# Design review: a nanobody against a bacterial cytochrome c

An arginine sits on a loop of the target, a cytochrome c from Gammaproteobacteria, just beyond a helix that mixes acidic side chains with leucine, valine and isoleucine.

Target sequence: MPYKSKILWIFCSLHWTAVSGSAENNGEQLFLENCAECHQVDGKGIPNIYPALAGNELVQASGEDVALVLIIGRGEMPSFDGAISSEEMASIINYVRNSFGNKGESITGKSIESLQ

Starting nanobody (VHH): QVQLVESGGGLVQAGGSLRLSCAASGRNFRYYAMGWFRQAQGKEREFVATILASGRATYYTNSVKGRFTISRDDATNTVYLQMNSLKPEDTAIYYCAAVRIGDLGYPDDEEDFDYWGQGTQVTVSS

Every structure and outcome here is computed, and none has been confirmed by experiment. Numbering is sequential along each chain and follows no antibody scheme. Each variant makes substitutions in the baseline, the best binder so far. The starting design has no reliable pose on the target.

## Variant 1: A53H and S54Y

Carrying A53H and S54Y, the modelled complex appears less stable than the baseline. Two small CDR2 side chains become rings, which may crowd the loop, but the pose is too uncertain to tell. The starting design stays.

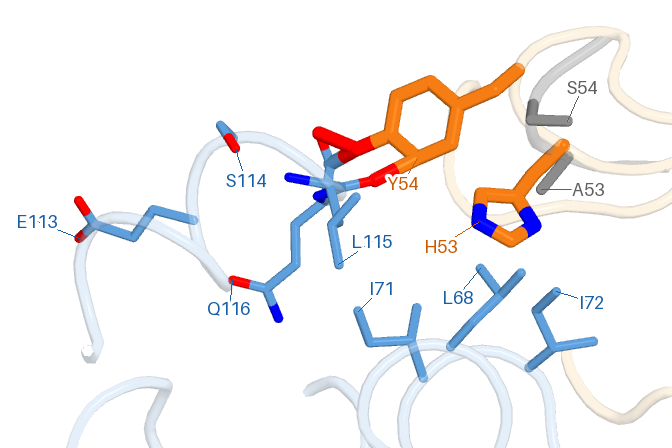
A53H and S54Y near target Leu68, Ile72 and Leu115, with old side chains in gray (overlaid on the new pose), new ones in orange and target residues in blue. Dashes in these pictures mark polar contacts in a single prediction; only those that persist from model to model count as bonds in the text.

## Variant 2: I101P and G102E

With I101P and G102E, the binder is predicted to bind less readily. Adding proline and removing glycine both restrict the CDR3 backbone, a possible cost that no dependable pose confirms. Neither is kept.

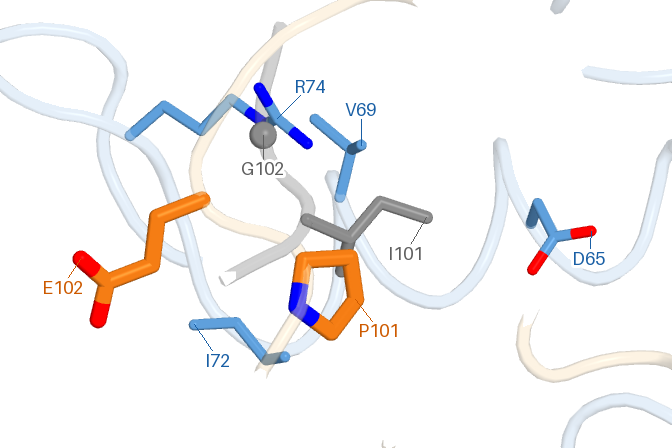
I101P and G102E with target Asp65, Val69, Ile72 and Arg74.

## Variant 3: S54N and Y106D

In the calculation, S54N and Y106D hurt binding. CDR2 trades a hydroxyl for an amide, and CDR3 an aromatic ring for a negative charge. There are no trustworthy contacts to explain the result, and both are dropped.

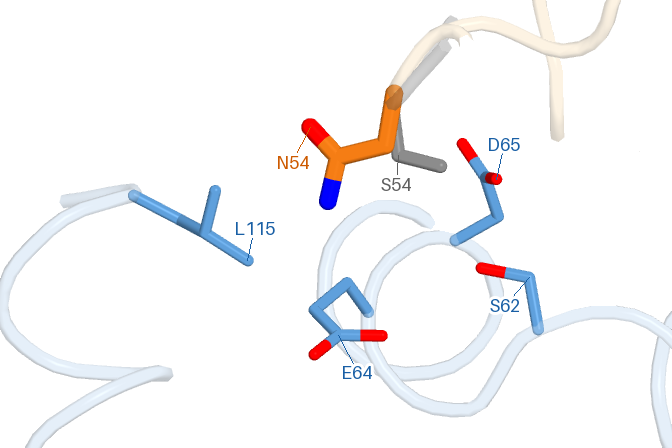
S54N beside target Ser62, Glu64 and Asp65.

## Variant 4: I101K and Y106R

By the model's reckoning, the variant with I101K and Y106R is a weaker binder than the baseline. Two largely nonpolar CDR3 side chains turn positive, perhaps sacrificing packing surface, though the pose remains unresolved. The baseline stands.

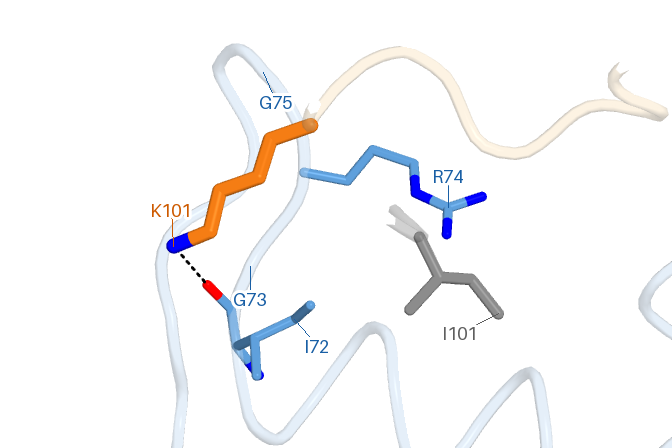
I101K near target Ile72 and Arg74, with the old binder laid onto the new pose.

## Variant 5: L52K and G105L

The short version for L52K and G105L: worse predicted binding. CDR2 swaps a hydrophobic side chain for a charge, while CDR3 loses a flexible glycine. With no settled pose the cause is unclear, and the pair is discarded.

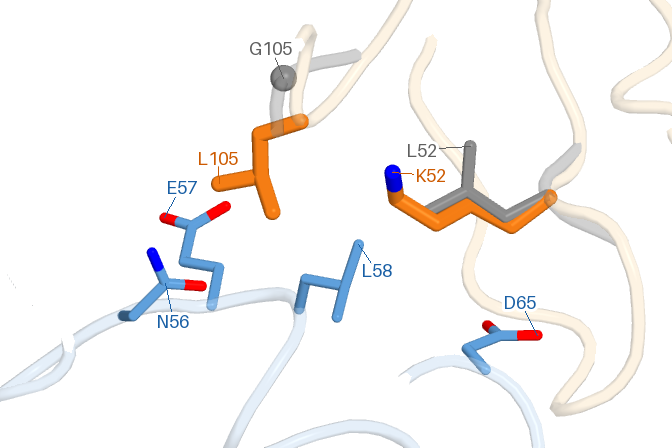
L52K and G105L near target Asn56, Leu58 and Asp65, with the old binder overlaid on the new pose.

## Variant 6: R30N and A57H

With R30N and A57H, the computed complex looks less stable than the baseline. CDR1 loses a positive charge and CDR2 gains an imidazole ring, but neither can be placed reliably against the target. Neither goes forward.

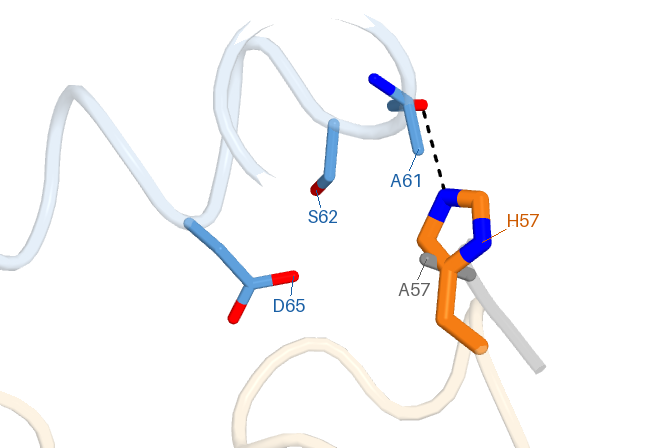
A57H with target Ala61, Ser62 and Asp65.

## Variant 7: A53V, I101F and D103S

Bearing A53V, I101F and D103S, the binder is expected to bind less readily. Nonpolar bulk grows in CDR2 and CDR3, and CDR3 sheds an acid, yet no clear binding mode emerges. All three are set aside.

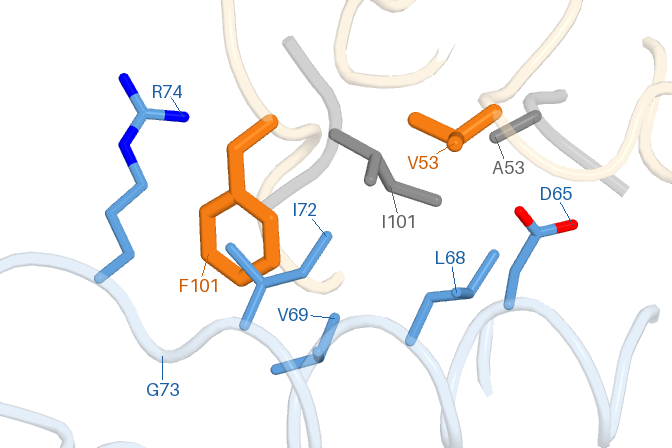
A53V and I101F with target Asp65, Leu68, Val69 and Ile72.

## Variant 8: R30Y and R56F

Evaluated together, R30Y and R56F hurt predicted binding. Aromatic rings replace arginines in CDR1 and CDR2, and the uncertain pose offers no explanation for the decline. The baseline is unchanged.

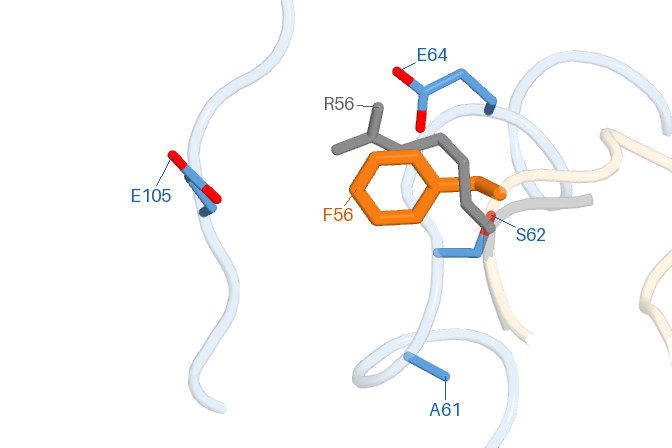
R56F near target Ala61, Ser62 and Glu64.

## Variant 9: A53L and R100H

The model makes the variant with A53L and R100H a weaker binder than the baseline, so it is dropped. Its placement is again doubtful. Histidine, valine and leucine at binder position 53 have all accompanied losses, which may reflect limited room, though none is tested alone.

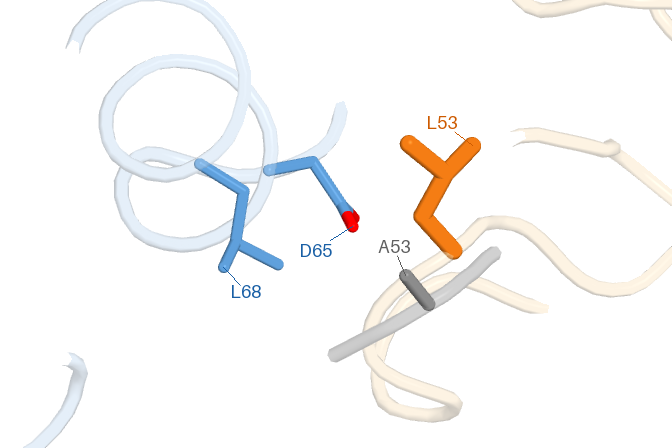
A53L beside target Asp65 and Leu68.

## Variant 10: Y31D and D103E

For Y31D and D103E, the forecast is worse binding. An acid replaces a CDR1 ring, and a CDR3 acid lengthens by one carbon. No firm contacts account for the loss, and neither substitution stays.

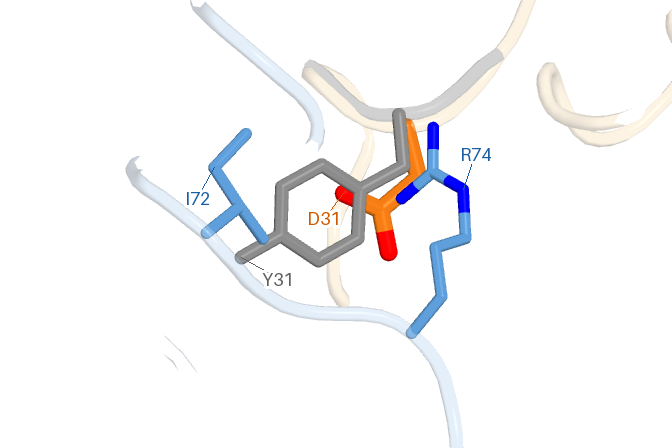
Y31D near target Ile72 and Arg74, with the old binder superimposed on the new pose.

## Variant 11: S54K, R56K and L104T

Carrying S54K, R56K and L104T, the predicted complex appears less stable than the baseline. CDR2 gains positive charge and CDR3 loses hydrophobic surface, but without a credible pose the reason stays open. The starting design remains the baseline.

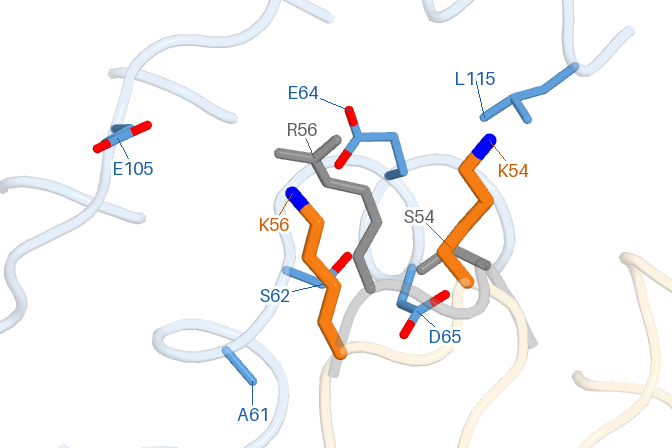
S54K and R56K with target Ser62, Glu64 and Asp65.

## Variant 12: R56K, R100L and Y106F

With R56K, R100L and Y106F, the binder is predicted to bind more readily, and this variant becomes the baseline. A defined pose now appears. In CDR2, Lys56 rests against target Glu64. In CDR3, Leu100 meets target Ile72 and hydrogen-bonds through its backbone to target Arg74, while Phe106 lies against target Glu57 and Ala61.

Removing the binder's Arg100 plausibly relieves repulsion from target Arg74, and leucine suits the nearby isoleucine. The three substitutions arrive together, however, so none can take sole credit.

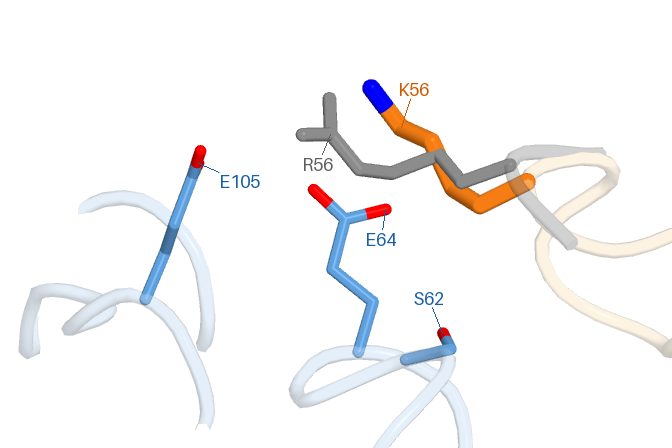
R56K with target Ser62, Glu64 and Glu105.

## Variant 13: Y31F and Y59G

As modelled, Y31F and Y59G neither help nor hurt binding. In CDR1, Tyr31 touches target Leu68 and Ile72, and Phe31 keeps both and adds Ile71. Position 59 in CDR2 has no consistent target contact before or after.

Elsewhere, binder Leu100 gains packing against target Arg74, while binder Arg30 loses a hydrogen bond to the backbone of target Ser114. These changes may cancel, and neither substitution is kept.

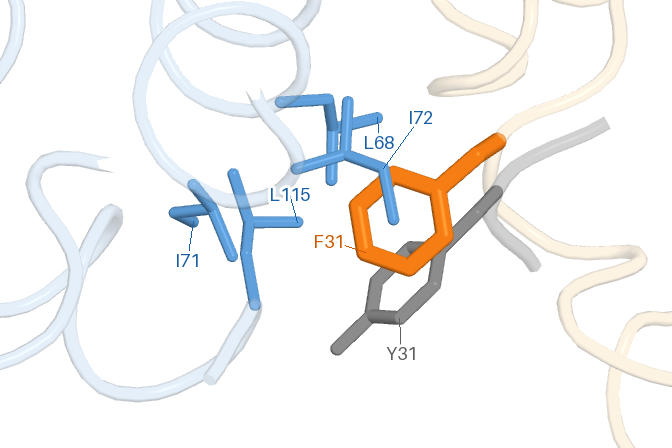
Y31F with target Leu68, Ile71 and Ile72.

## Variant 14: A53P and G105Y

By the model's reckoning, the variant with A53P and G105Y is a far stronger binder than the baseline, which it replaces. In CDR2, the backbone of Ala53 hydrogen-bonds to target Asp65, whereas Pro53, lacking an amide hydrogen, packs against target Leu68. In CDR3, Gly105 only grazes target Leu58, whereas Tyr105 reaches target Pro51.

Binder Tyr31 gains a hydrogen bond to the backbone of target Leu115, and binder Ile101 meets target Leu68. Binder Gly102 and target Arg74 form a hydrogen bond between their backbones. Binder Ser54 and Lys56 lose their packing against target Glu64. A stiffer CDR2 and a fuller CDR3 may seat the binder better, although their contributions cannot be separated.

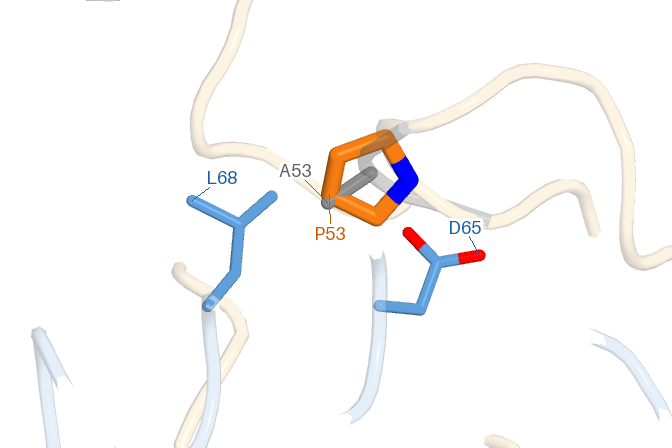
A53P beside target Asp65 and Leu68.

## Variant 15: Y31R and Y105M

The short version for Y31R and Y105M: better predicted binding, and both carry forward. Binder Arg31 gives up the tyrosine's contact with target Leu68 but keeps Ile72 and the hydrogen bond to the Leu115 backbone. Binder Met105 holds target Pro51 and adds Lys4, while binder Leu104 leaves Pro51.

Flexible methionine may fit between the proline and lysine better than a rigid ring. Arginine may also suit the target's nearby C-terminus, so either substitution could be responsible.

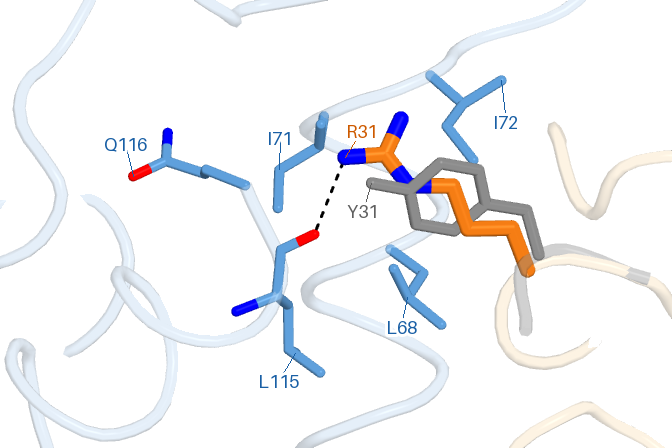
Y31R with target Leu68, Ile72, Leu115 and Gln116.

## Variant 16: R31Y and M105A

Carrying R31Y and M105A, the modelled complex appears less stable than the baseline, which is retained. The binder's restored Tyr31 regains target Leu68 while keeping Ile72 and the Leu115 hydrogen bond. Binder Arg30 also packs against that target Leu115 and bonds to its backbone. Binder Ala105, however, loses target Lys4 and Pro51 and merely brushes Leu58.

Since CDR1 gains contacts, the shortened side chain at 105 is the likelier cause, though losing the charge at 31 could also matter.

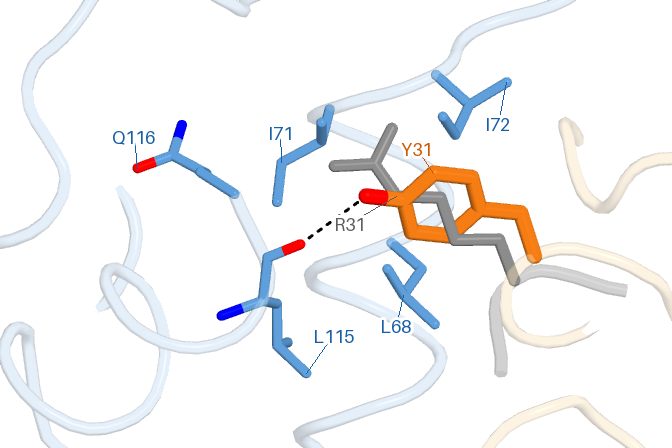
R31Y with target Leu68, Ile72 and Leu115.

## Variant 17: L100T and P107L

With L100T and P107L, the binder is predicted to bind far less readily, and both are rejected. In CDR3, Leu100 bonds through its backbone to target Arg74, but Thr100 makes no lasting contact. Pro107 scarcely reaches target Lys4, and Leu107 instead lies against target Glu57.

The pose shifts. The backbone of binder Leu104 now bonds to target Arg74, but binder Gly102 loses its bond there. Binder Arg31 loses its bond to target Leu115, and binder Leu52 parts from target Leu58. A branched threonine or the missing proline may reshape CDR3, with consequences for all three loops.

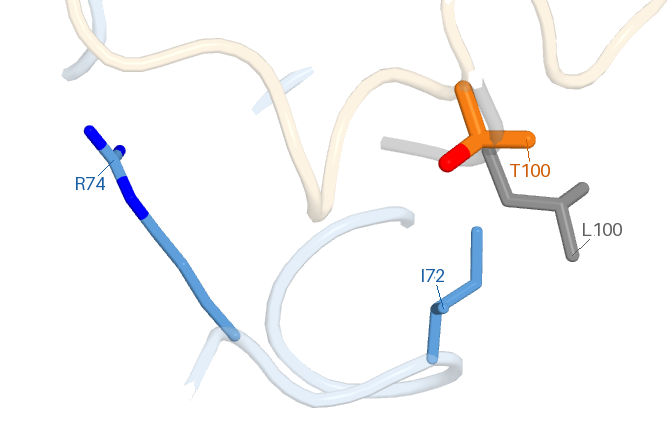
L100T near target Ile72 and Arg74.

## The best design: Y31R, A53P, R56K, R100L, G105M and Y106F

Variant 15 is the best overall, with a confidently modelled interface and far better predicted binding than the start.

Final sequence: QVQLVESGGGLVQAGGSLRLSCAASGRNFRRYAMGWFRQAQGKEREFVATILPSGKATYYTNSVKGRFTISRDDATNTVYLQMNSLKPEDTAIYYCAAVLIGDLMFPDDEEDFDYWGQGTQVTVSS

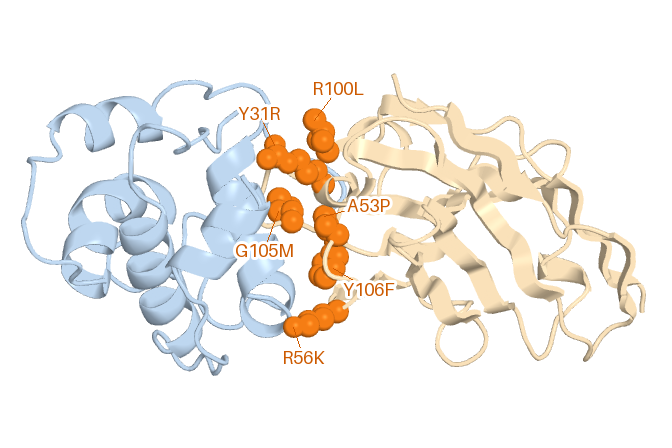
The whole final complex, with the target in pale blue, the binder in pale orange and side chains that differ from the start as orange spheres.

## What this target wants

The predictions favor nonpolar side chains over the target's helices. Binder Leu52 covers target Leu58, Pro53 covers Leu68, Ile101 covers Leu68 and Val69, and Leu104 covers Val66 and Val69. Alongside them, the favored designs have leucine at binder position 100, phenylalanine at 106, and a side chain at 105 long enough to reach target Pro51, such as methionine or tyrosine. At 31, arginine or tyrosine can both touch target Ile72 and bond to the Leu115 backbone.

Polar contacts surround this patch. Target Arg74 takes backbone hydrogen bonds from binder Leu100 and Gly102, plus a salt bridge from binder Asp114. Target Lys4 pairs with binder Asp108 and Asp112, although none of these three acids is tested by substitution. The binder's small Ser54 bonds to target Ser62 and Asp65.

The predictions disfavor charges at binder positions 52, 101 and 106, larger residues at 54, alanine at 105, and replacing Leu100 and Pro107 together. Each warning comes from combined substitutions, so none is established for a single position. Overall, the models favor preserving the shape of CDR3, with its backbone against target Arg74.